Side-chain swaps in a minibinder for a SnoaL-like protein

The target is a SnoaL-like domain-containing protein from Gammaproteobacteria.

Target sequence: MDIEFAKNFSEEWIAAWNCHDIEQIISHYAAELEFTSPLIVARYADPDGTIYSREKLREYFLIGLTNNPALVFKLKQLLLGVNSLTLYYQNARGGETAECFEFNQNNKVIRSVSCYSF

Starting binder: GEEEERKAKIFAEAVAHLLHFMFEEIKEVKVQRVIVGGEVKFRLVLIYKSLAPPTEEDIREVRKALELNTPPEAKFEVKFGKEPNTLEVLILN

Predicted starting complex, target first:
């Protein structure tokens, strides 16, 4: 994973969420992807817990922004992998989230997994 | 059946994650399998960090979080738990 790309992605992604800018947030994602979260399982009663399209992901993220109008993420650590990275951050409710991202050749997110403190 | 119970358990675990995510004051959420009216259901025990008893406002906030973040057909019963620092959420369907 290119360190300069990873640093820029982390800053831009966090900033987009903190500006509540849905278009900037979703611009990081490929049109077809896999986004998995326990909150998706709860939201849709879907045991797969995975969203497969950017269009559906935009709708899901908008619900998150609407339900958390004071949302602020605070990055704690950037971790690097193979064509992947993890953002460890304080989430909108004061807990911790580890969000893992995998990228395609165009530097768009094609797979993401959200993990929450318990 | 077994498949429906597995799906209900997955949903219960996700609701536990949701409630712990939503409420920093919650220390832990335990998932319990219970028999209610001859049916397997899942009960969540919300254990608060403070030893002071949770209040009616805490019940209202938990109900609101469930309404906003789960499907409209999902039904819940929220009440004070057996232990002083707990709430219980029974997942009805």
């Amino acid at each position: 994973m290119d360190i300069e790309f990873a640093k820029n992605f982390s800053e831009e992604w966090i900033a987009a969420w903190n500006c509540h800018d849905i278009e900037q947030i979703i611009s990081h994602y490929a049109a077809e992807l896999e986004f998995t979260s326990p909150l998706i399982v709860a939201r849709y009663a879907d045991p797969d817990g995975t969203i497969y399209s950017r269009e559906k992901l935009r709708e899901y993220f908008l619900i998150g922004l609407t339900n958390n109008p004071a949302l602020v993420f605070k990055l704690k650590q950037l971790l690097l992998g193979v064509n992947s990275l993890t953002l460890y951050y304080q989430n909108a409710r004061g807990g911790e989230t580890a969000e893992c991202f995998e990228f395609n050749q165009n530097n768009k997110v094609i797979r993401s997994v959200s993990c929450y403190s318990f | 059946g077994e498949e429906e119970e597995r799906k209900a358990k997955i949903f219960a675990e996700a609701v536990a994650h949701l409630l712990h995510f939503m409420f920093e004051e919650i220390k832990e959420v335990k998932v319990q399998r219970v028999i209610v009216g001859g049916e397997v259901k899942f009960r969540l025990v919300l254990i608060y960090k403070s030893l002071a008893p949770p209040t009616e406002e805490d019940i209202r906030e938990v109900r609101k979080a469930l309404e906003l973040n789960t499907p409209p057909e999902a039904k819940f019963e929220v009440k004070f738990g057996k232990e002083p620092n707990t709430l219980e959420v029974l997942i009805l369907n």

Every structure and binding outcome here comes from a computed prediction, not a measurement.

Trial 1. Do the binder swaps F21N and L68G give the target a stronger partner than the starting design, our first incumbent? F21, on the binder's first helix, rests against target L39, N91, R93 and Y116. L68, on its second helix, grazes target R43 and N67.

Result: No, a far weaker predicted partner. N21 keeps only target Y116, while the G68 backbone hydrogen-bonds to target R43 and binder K7 meets target P47. Lost packing or a helix loosened by glycine could be responsible, but the effects cannot be separated.

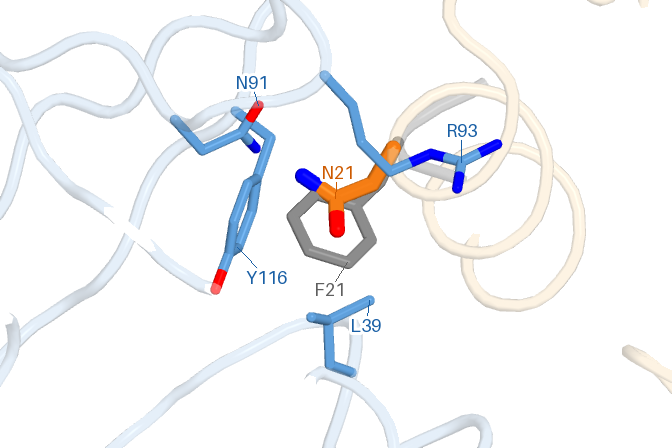
F21N beside target L39, N91, R93 and Y116, with the old side chain gray, the new one orange and target residues blue. Only one of the repeated predictions is pictured each time, with dashes for its possible hydrogen bonds; the discussion ignores those that don't recur across predictions.

Trial 2. How would binding shift with I10F and L18V? Both sit on the first helix, I10 against target P47 and L18 against target L39 and A42.

Result: It is predicted to weaken sharply. The variant has no reliable placement on the target, so its contacts are unknown. Both swaps stay hydrophobic, which suggests that size and shape matter on this face.

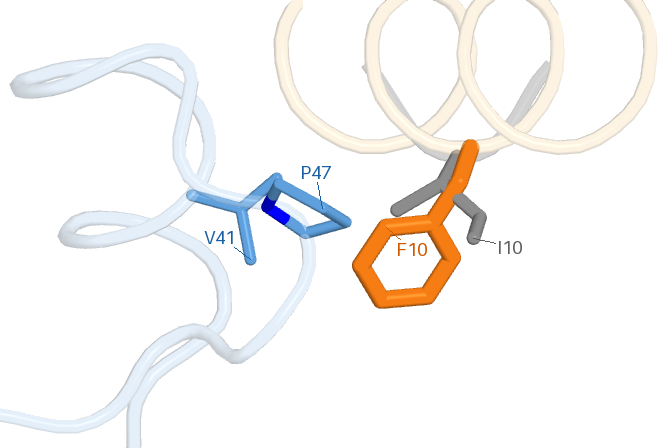
I10F with target V41 and P47.

Trial 3. Do F11S, E24M and L68Q weaken the interaction? F11, on the first helix, covers target A42 and A45. The loop residue E24 brushes target R93 and G94, as L68 does target R43 and N67.

Result: Yes, the modelled interaction is much weaker. No trustworthy bound arrangement emerges. Small, polar serine may leave the target's alanines uncovered, though the other swaps could contribute.

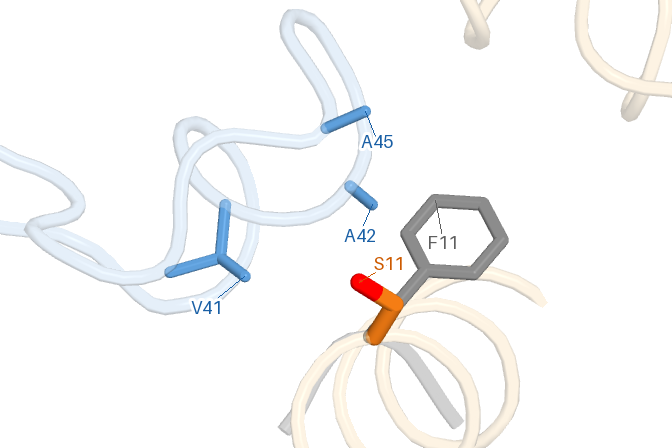
F11S with target V41, A42 and A45.

Trial 4. Does a variant with A14E, H17F and F21L gain or lose affinity? Along the first helix, A14 nestles against target V41 and A42, H17 against target P38, and F21 against target L39, N91, R93 and Y116.

Result: It loses a great deal of predicted affinity. Its position on the target is uncertain. One plausible cause is the long, charged glutamate entering a nonpolar spot that held only a methyl group.

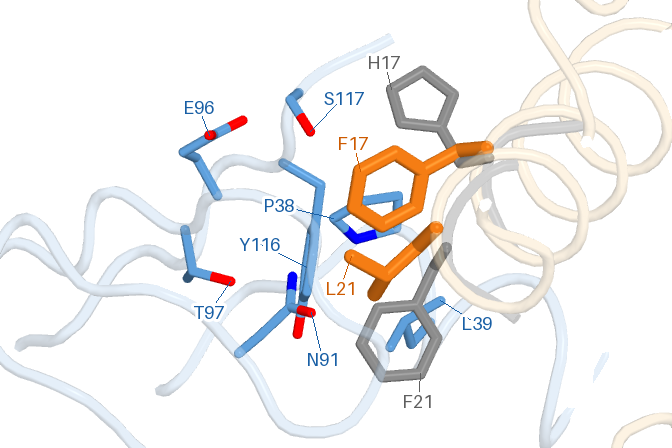
F21L and H17F, laid onto the incumbent's pose, with target P38, L39, N91, E96, T97, Y116 and S117.

Trial 5. Would I10A, M22P and L68E make a stronger partner? I10 leans on target P47, M22 on the first helix just reaches target R93, and L68 skims target R43 and N67.

Result: No, the prediction is a much weaker one. There is no dependable complex to inspect. Alanine offers less packing surface and proline lacks the backbone NH a helix uses, so either might hurt, as might the added charge.

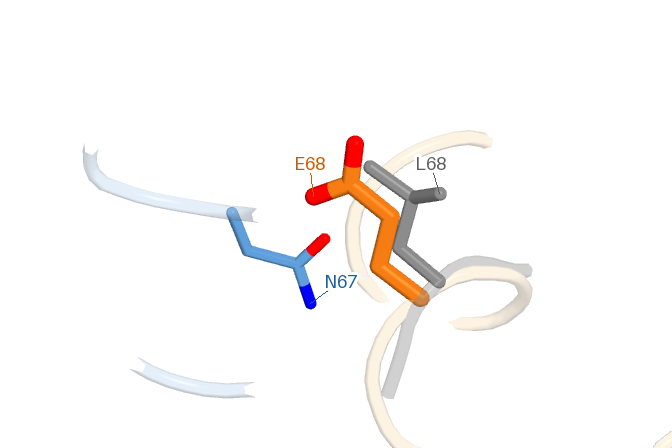
L68E with target N67.

Trial 6. What happens to binding if the binder takes on H20F and N69Y? H20, on the first helix, hydrogen-bonds to the backbone of target S117 and lies against target F118. N69, on the second, hydrogen-bonds to target R43 and N67.

Result: It is expected to weaken. F20 stays against target F118, and Y69 rests on target I63 and N67, but neither keeps the old hydrogen bonds. The new packing apparently fails to repay that loss.

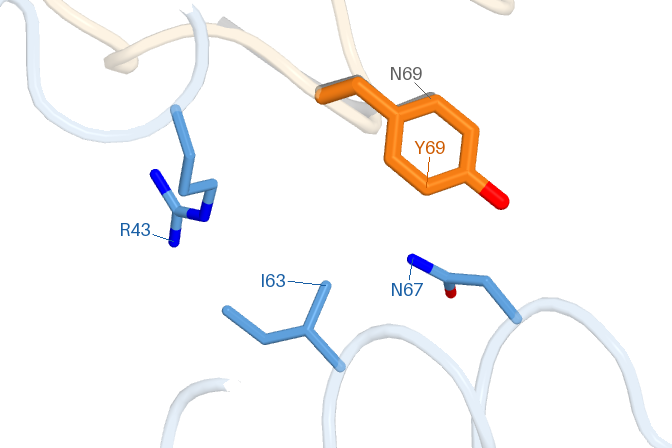
N69Y with target R43, I63 and N67.

Trial 7. Do I10N and N69F loosen the interaction? I10 makes a nonpolar contact with target P47, and N69 has its hydrogen bonds to target R43 and N67.

Result: Yes, the computed interaction weakens greatly. The binder finds no convincing placement. Asparagine is probably a poor match for a proline ring, and phenylalanine cannot reproduce an amide's hydrogen bonds.

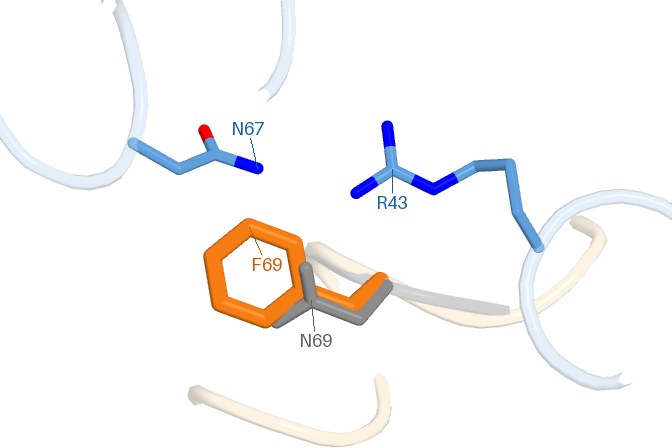
N69F, laid onto the incumbent's pose, with target R43 and N67.

Trial 8. Is affinity gained or lost with H20F, L51K and A74K? H20 contacts target F118 and the backbone of target S117. L51 and A74 lie in binder loops with no lasting target contact.

Result: Predicted affinity rises, and all three swaps enter the incumbent. F20 gives up the hydrogen bond and packs against target S117 and F118, while K74 grazes target A45 and K51 stays clear. A nonpolar ring plausibly suits target F118, although the lysines may also help. In hindsight, N69Y looks the likelier problem in trial 6.

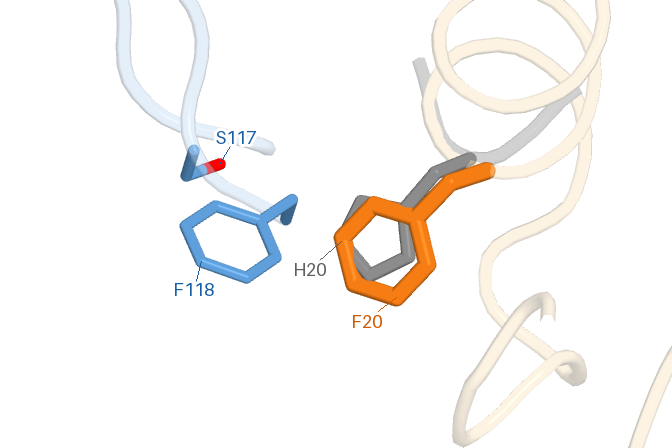
H20F with target S117 and F118.

Trial 9. Do F21N and M22Q give the target a stronger partner than this new incumbent? F21 still sits against target L39, N91, R93 and Y116, and M22 now presses on target R93.

Result: Yes, a stronger predicted partner, and both swaps are kept. N21 retains target Y116 and hydrogen-bonds to the backbone of target S117. Q22 bonds to target R93 through its backbone and side chain, while binder L18 loses target A42. The polar contacts may outweigh the lost packing. F21N made no such bond in trial 1, so its value seems to depend on the surrounding sequence.

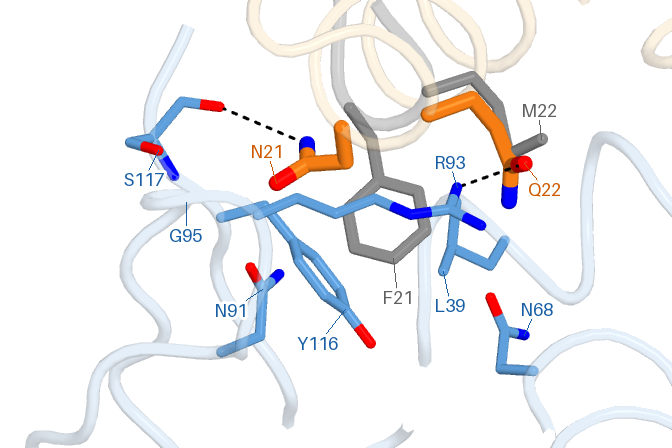
F21N and M22Q with target L39, N68, N91, R93, G95, Y116 and S117.

Trial 10. How would binding respond to A14W, E24D and N69D? A14 is tucked against target V41 and A42, and E24 brushes target R93. N69 hydrogen-bonds to target R43, both backbone to backbone and through its side chain.

Result: It is predicted to fall steeply. No credible binding geometry appears. Tryptophan is probably too large for the alanine's space, echoing the glutamate of trial 4, though neither swap is tested alone.

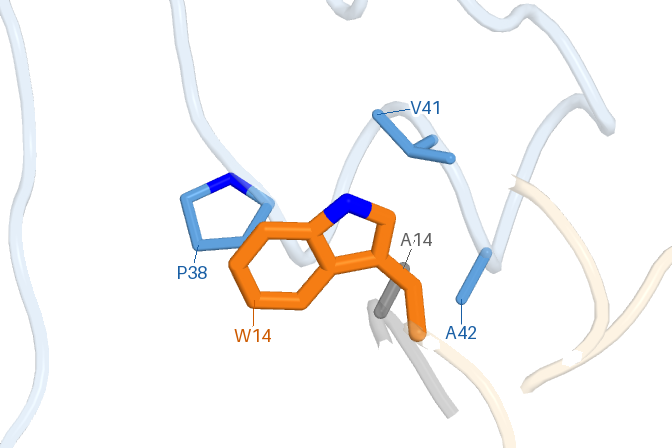
A14W with target P38, V41 and A42.

Trial 11. Is the interaction weakened by F20Y and L68F? F20 lies on target S117 and F118, and L68 lightly touches target R43 and N67.

Result: Yes, the modelled interaction weakens. Y20 keeps the same partners, and F68 settles against target N67. These contacts do not explain the decline.

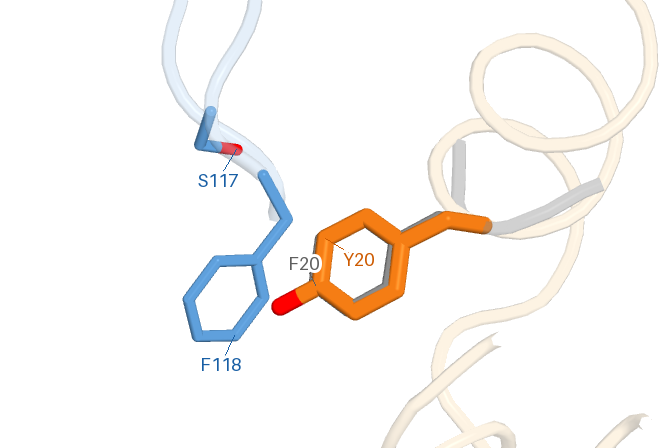
F20Y with target S117 and F118.

Trial 12. Does the E24Q and N69R variant gain or lose affinity? E24 only skims target R93, while N69 is hydrogen-bonded to target R43.

Result: It loses predicted affinity. Q24 packs against target R93 and bonds to its backbone, but R69 makes only glancing contact with target L39, A42, R43 and N67. The loss at 69 probably outweighs the gain at 24, and the new arginine may also repel target R43.

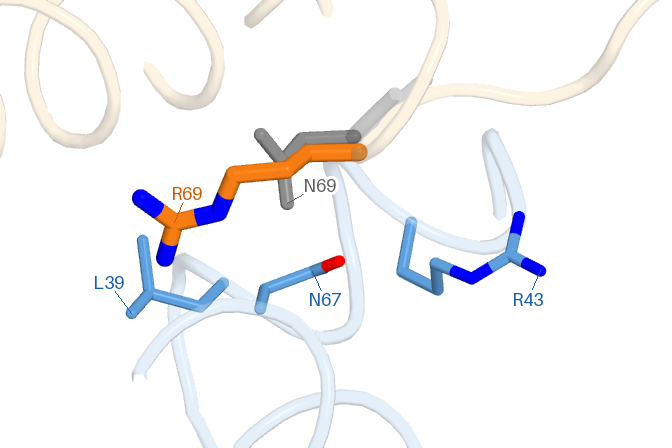
N69R with target L39, R43 and N67.

Trial 13. Could F11I and A14E make the binder a stronger partner? F11 covers target A42 and A45, beside A14 on target V41 and A42.

Result: No, it is predicted to be far weaker. Where it would sit is unresolved. This is another large drop involving A14E, consistent with a snug nonpolar site, although losing the ring at 11 may matter too.

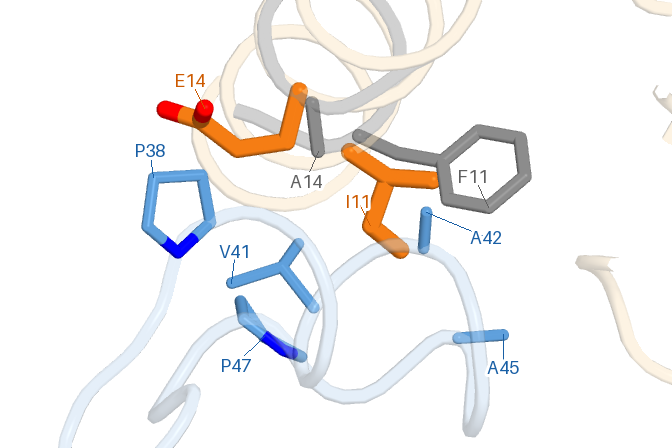
F11I and A14E with target P38, V41, A42, A45 and P47.

Trial 14. How would binding move with F20Y and Q22D? F20 rests on target S117 and F118, and Q22 hydrogen-bonds to target R93.

Result: It is predicted to stay about the same, so the incumbent stands. Y20 keeps its packing, D22 merely brushes target R93, and the backbone of binder L68 gains a hydrogen bond to target R43, perhaps offsetting the loss. Tyrosine seems tolerable at 20, which casts suspicion on L68F in trial 11.

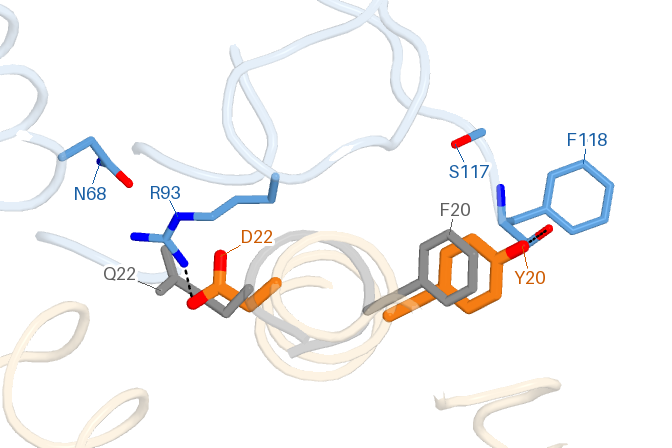
F20Y and Q22D with target N68, R93, S117 and F118.

Trial 15. Do A14W, F20V and L68S weaken the interaction? A14 meets target V41 and A42, F20 meets target S117 and F118, and L68 grazes target R43 and N67.

Result: Yes, the computed interaction is far weaker. The complex is too uncertain to read contacts from. Crowding at 14 is again a reasonable guess, possibly compounded by valine's shorter reach at 20.

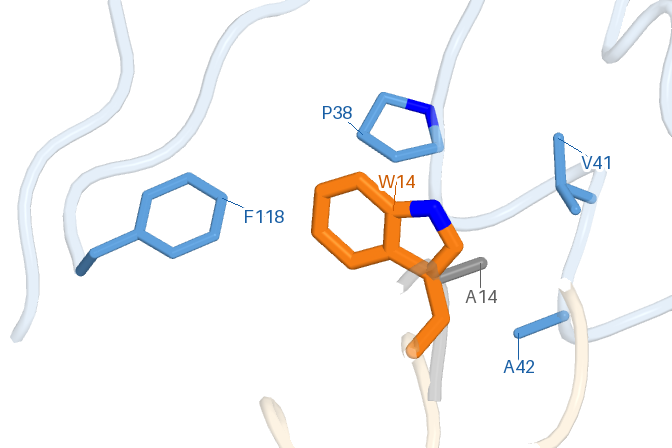
A14W with target P38, V41, A42 and F118.

Trial 16. Does affinity rise or fall with H17I and V78I? H17 lies against target P38. V78, on the binder's third strand, has no persistent contact with the target.

Result: Predicted affinity rises greatly, and both swaps join the incumbent. I17 keeps target P38 and adds target Y116 and F118. Binder A16 and V29 now also meet target F118, and L68 packs against target N67. Isoleucine probably completes a hydrophobic cluster around the target's aromatic rings. I78 still makes no steady target contact, but could help through the binder's fold.

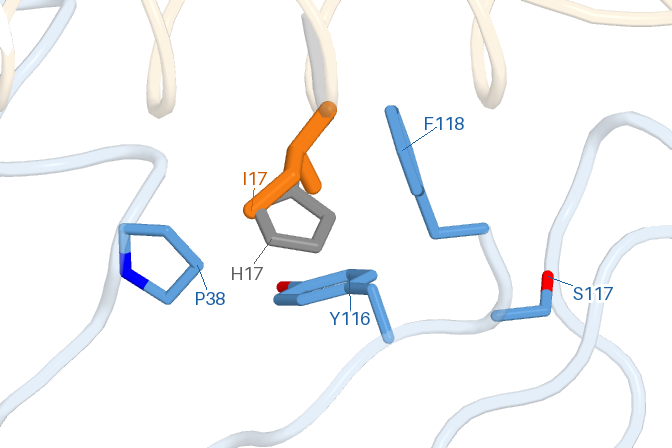
H17I with target P38, Y116, S117 and F118.

Trial 17. Do N21M, E24A and P71A give the target a stronger partner? N21 now hydrogen-bonds to target N91 and S117 and rests on target Y116. E24 brushes target R93, and the loop residue P71 lies across target R43, Y44 and A45.

Result: No, a roughly equivalent one in the prediction, and the swaps are dropped. M21 trades the hydrogen bonds for packing against target G95 alongside Y116, and A24 still grazes target R93. A71 keeps target Y44 and A45 and bonds backbone to backbone with target A42 and R43, perhaps helped by the NH that proline lacks. Gains and losses may cancel.

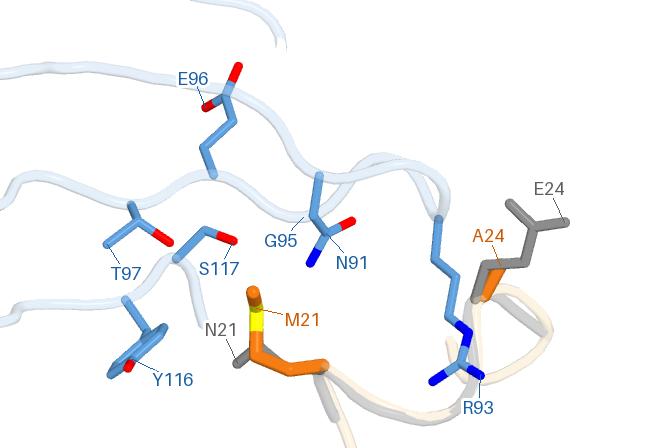
N21M and E24A with target N91, R93, G95, E96, T97, Y116 and S117.

The best design overall is the incumbent from trial 16, carrying H17I, H20F, F21N, M22Q, L51K, A74K and V78I. Its interface is modelled with confidence, and its predicted binding is far stronger than the starting design's.

Final binder: GEEEERKAKIFAEAVAILLFNQFEEIKEVKVQRVIVGGEVKFRLVLIYKSKAPPTEEDIREVRKALELNTPPEKKFEIKFGKEPNTLEVLILN

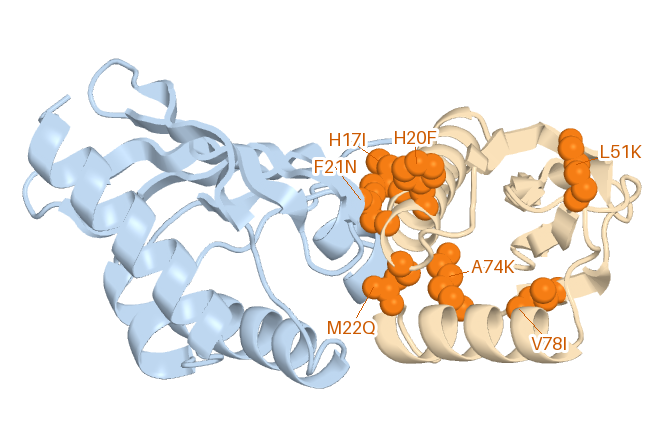
The final complex, with the target pale blue, the binder pale orange and side chains that differ from the start as orange spheres.

What does this target want from a binder? Every trial combines swaps, so preferences at single positions are inferences. The predictions favor a first helix with a closely fitted nonpolar face: I10 on target P47, F11 on target A42 and A45, a small A14 against target V41 and A42, and L18 on target L39. Further along, they favor a hydrophobic I17 bridging target P38, Y116 and F118, and an aromatic ring at 20 against target S117 and F118.

Binder position 21 can meet target Y116 with a hydrogen-bonding asparagine, though methionine appears workable, and the hydrogen bonds from Q22 seem dispensable. Around target R43, the predictions favor keeping binder L68 and N69, whose backbones supply hydrogen bonds in the final complex, with proline or possibly alanine at 71 against target Y44 and A45.

The predictions disfavor bulk or charge at binder position 14, and every variant that alters 10, 11, 18, 68 or 69 fares worse. They favor preserving those contacts while building nonpolar packing around target Y116 and F118.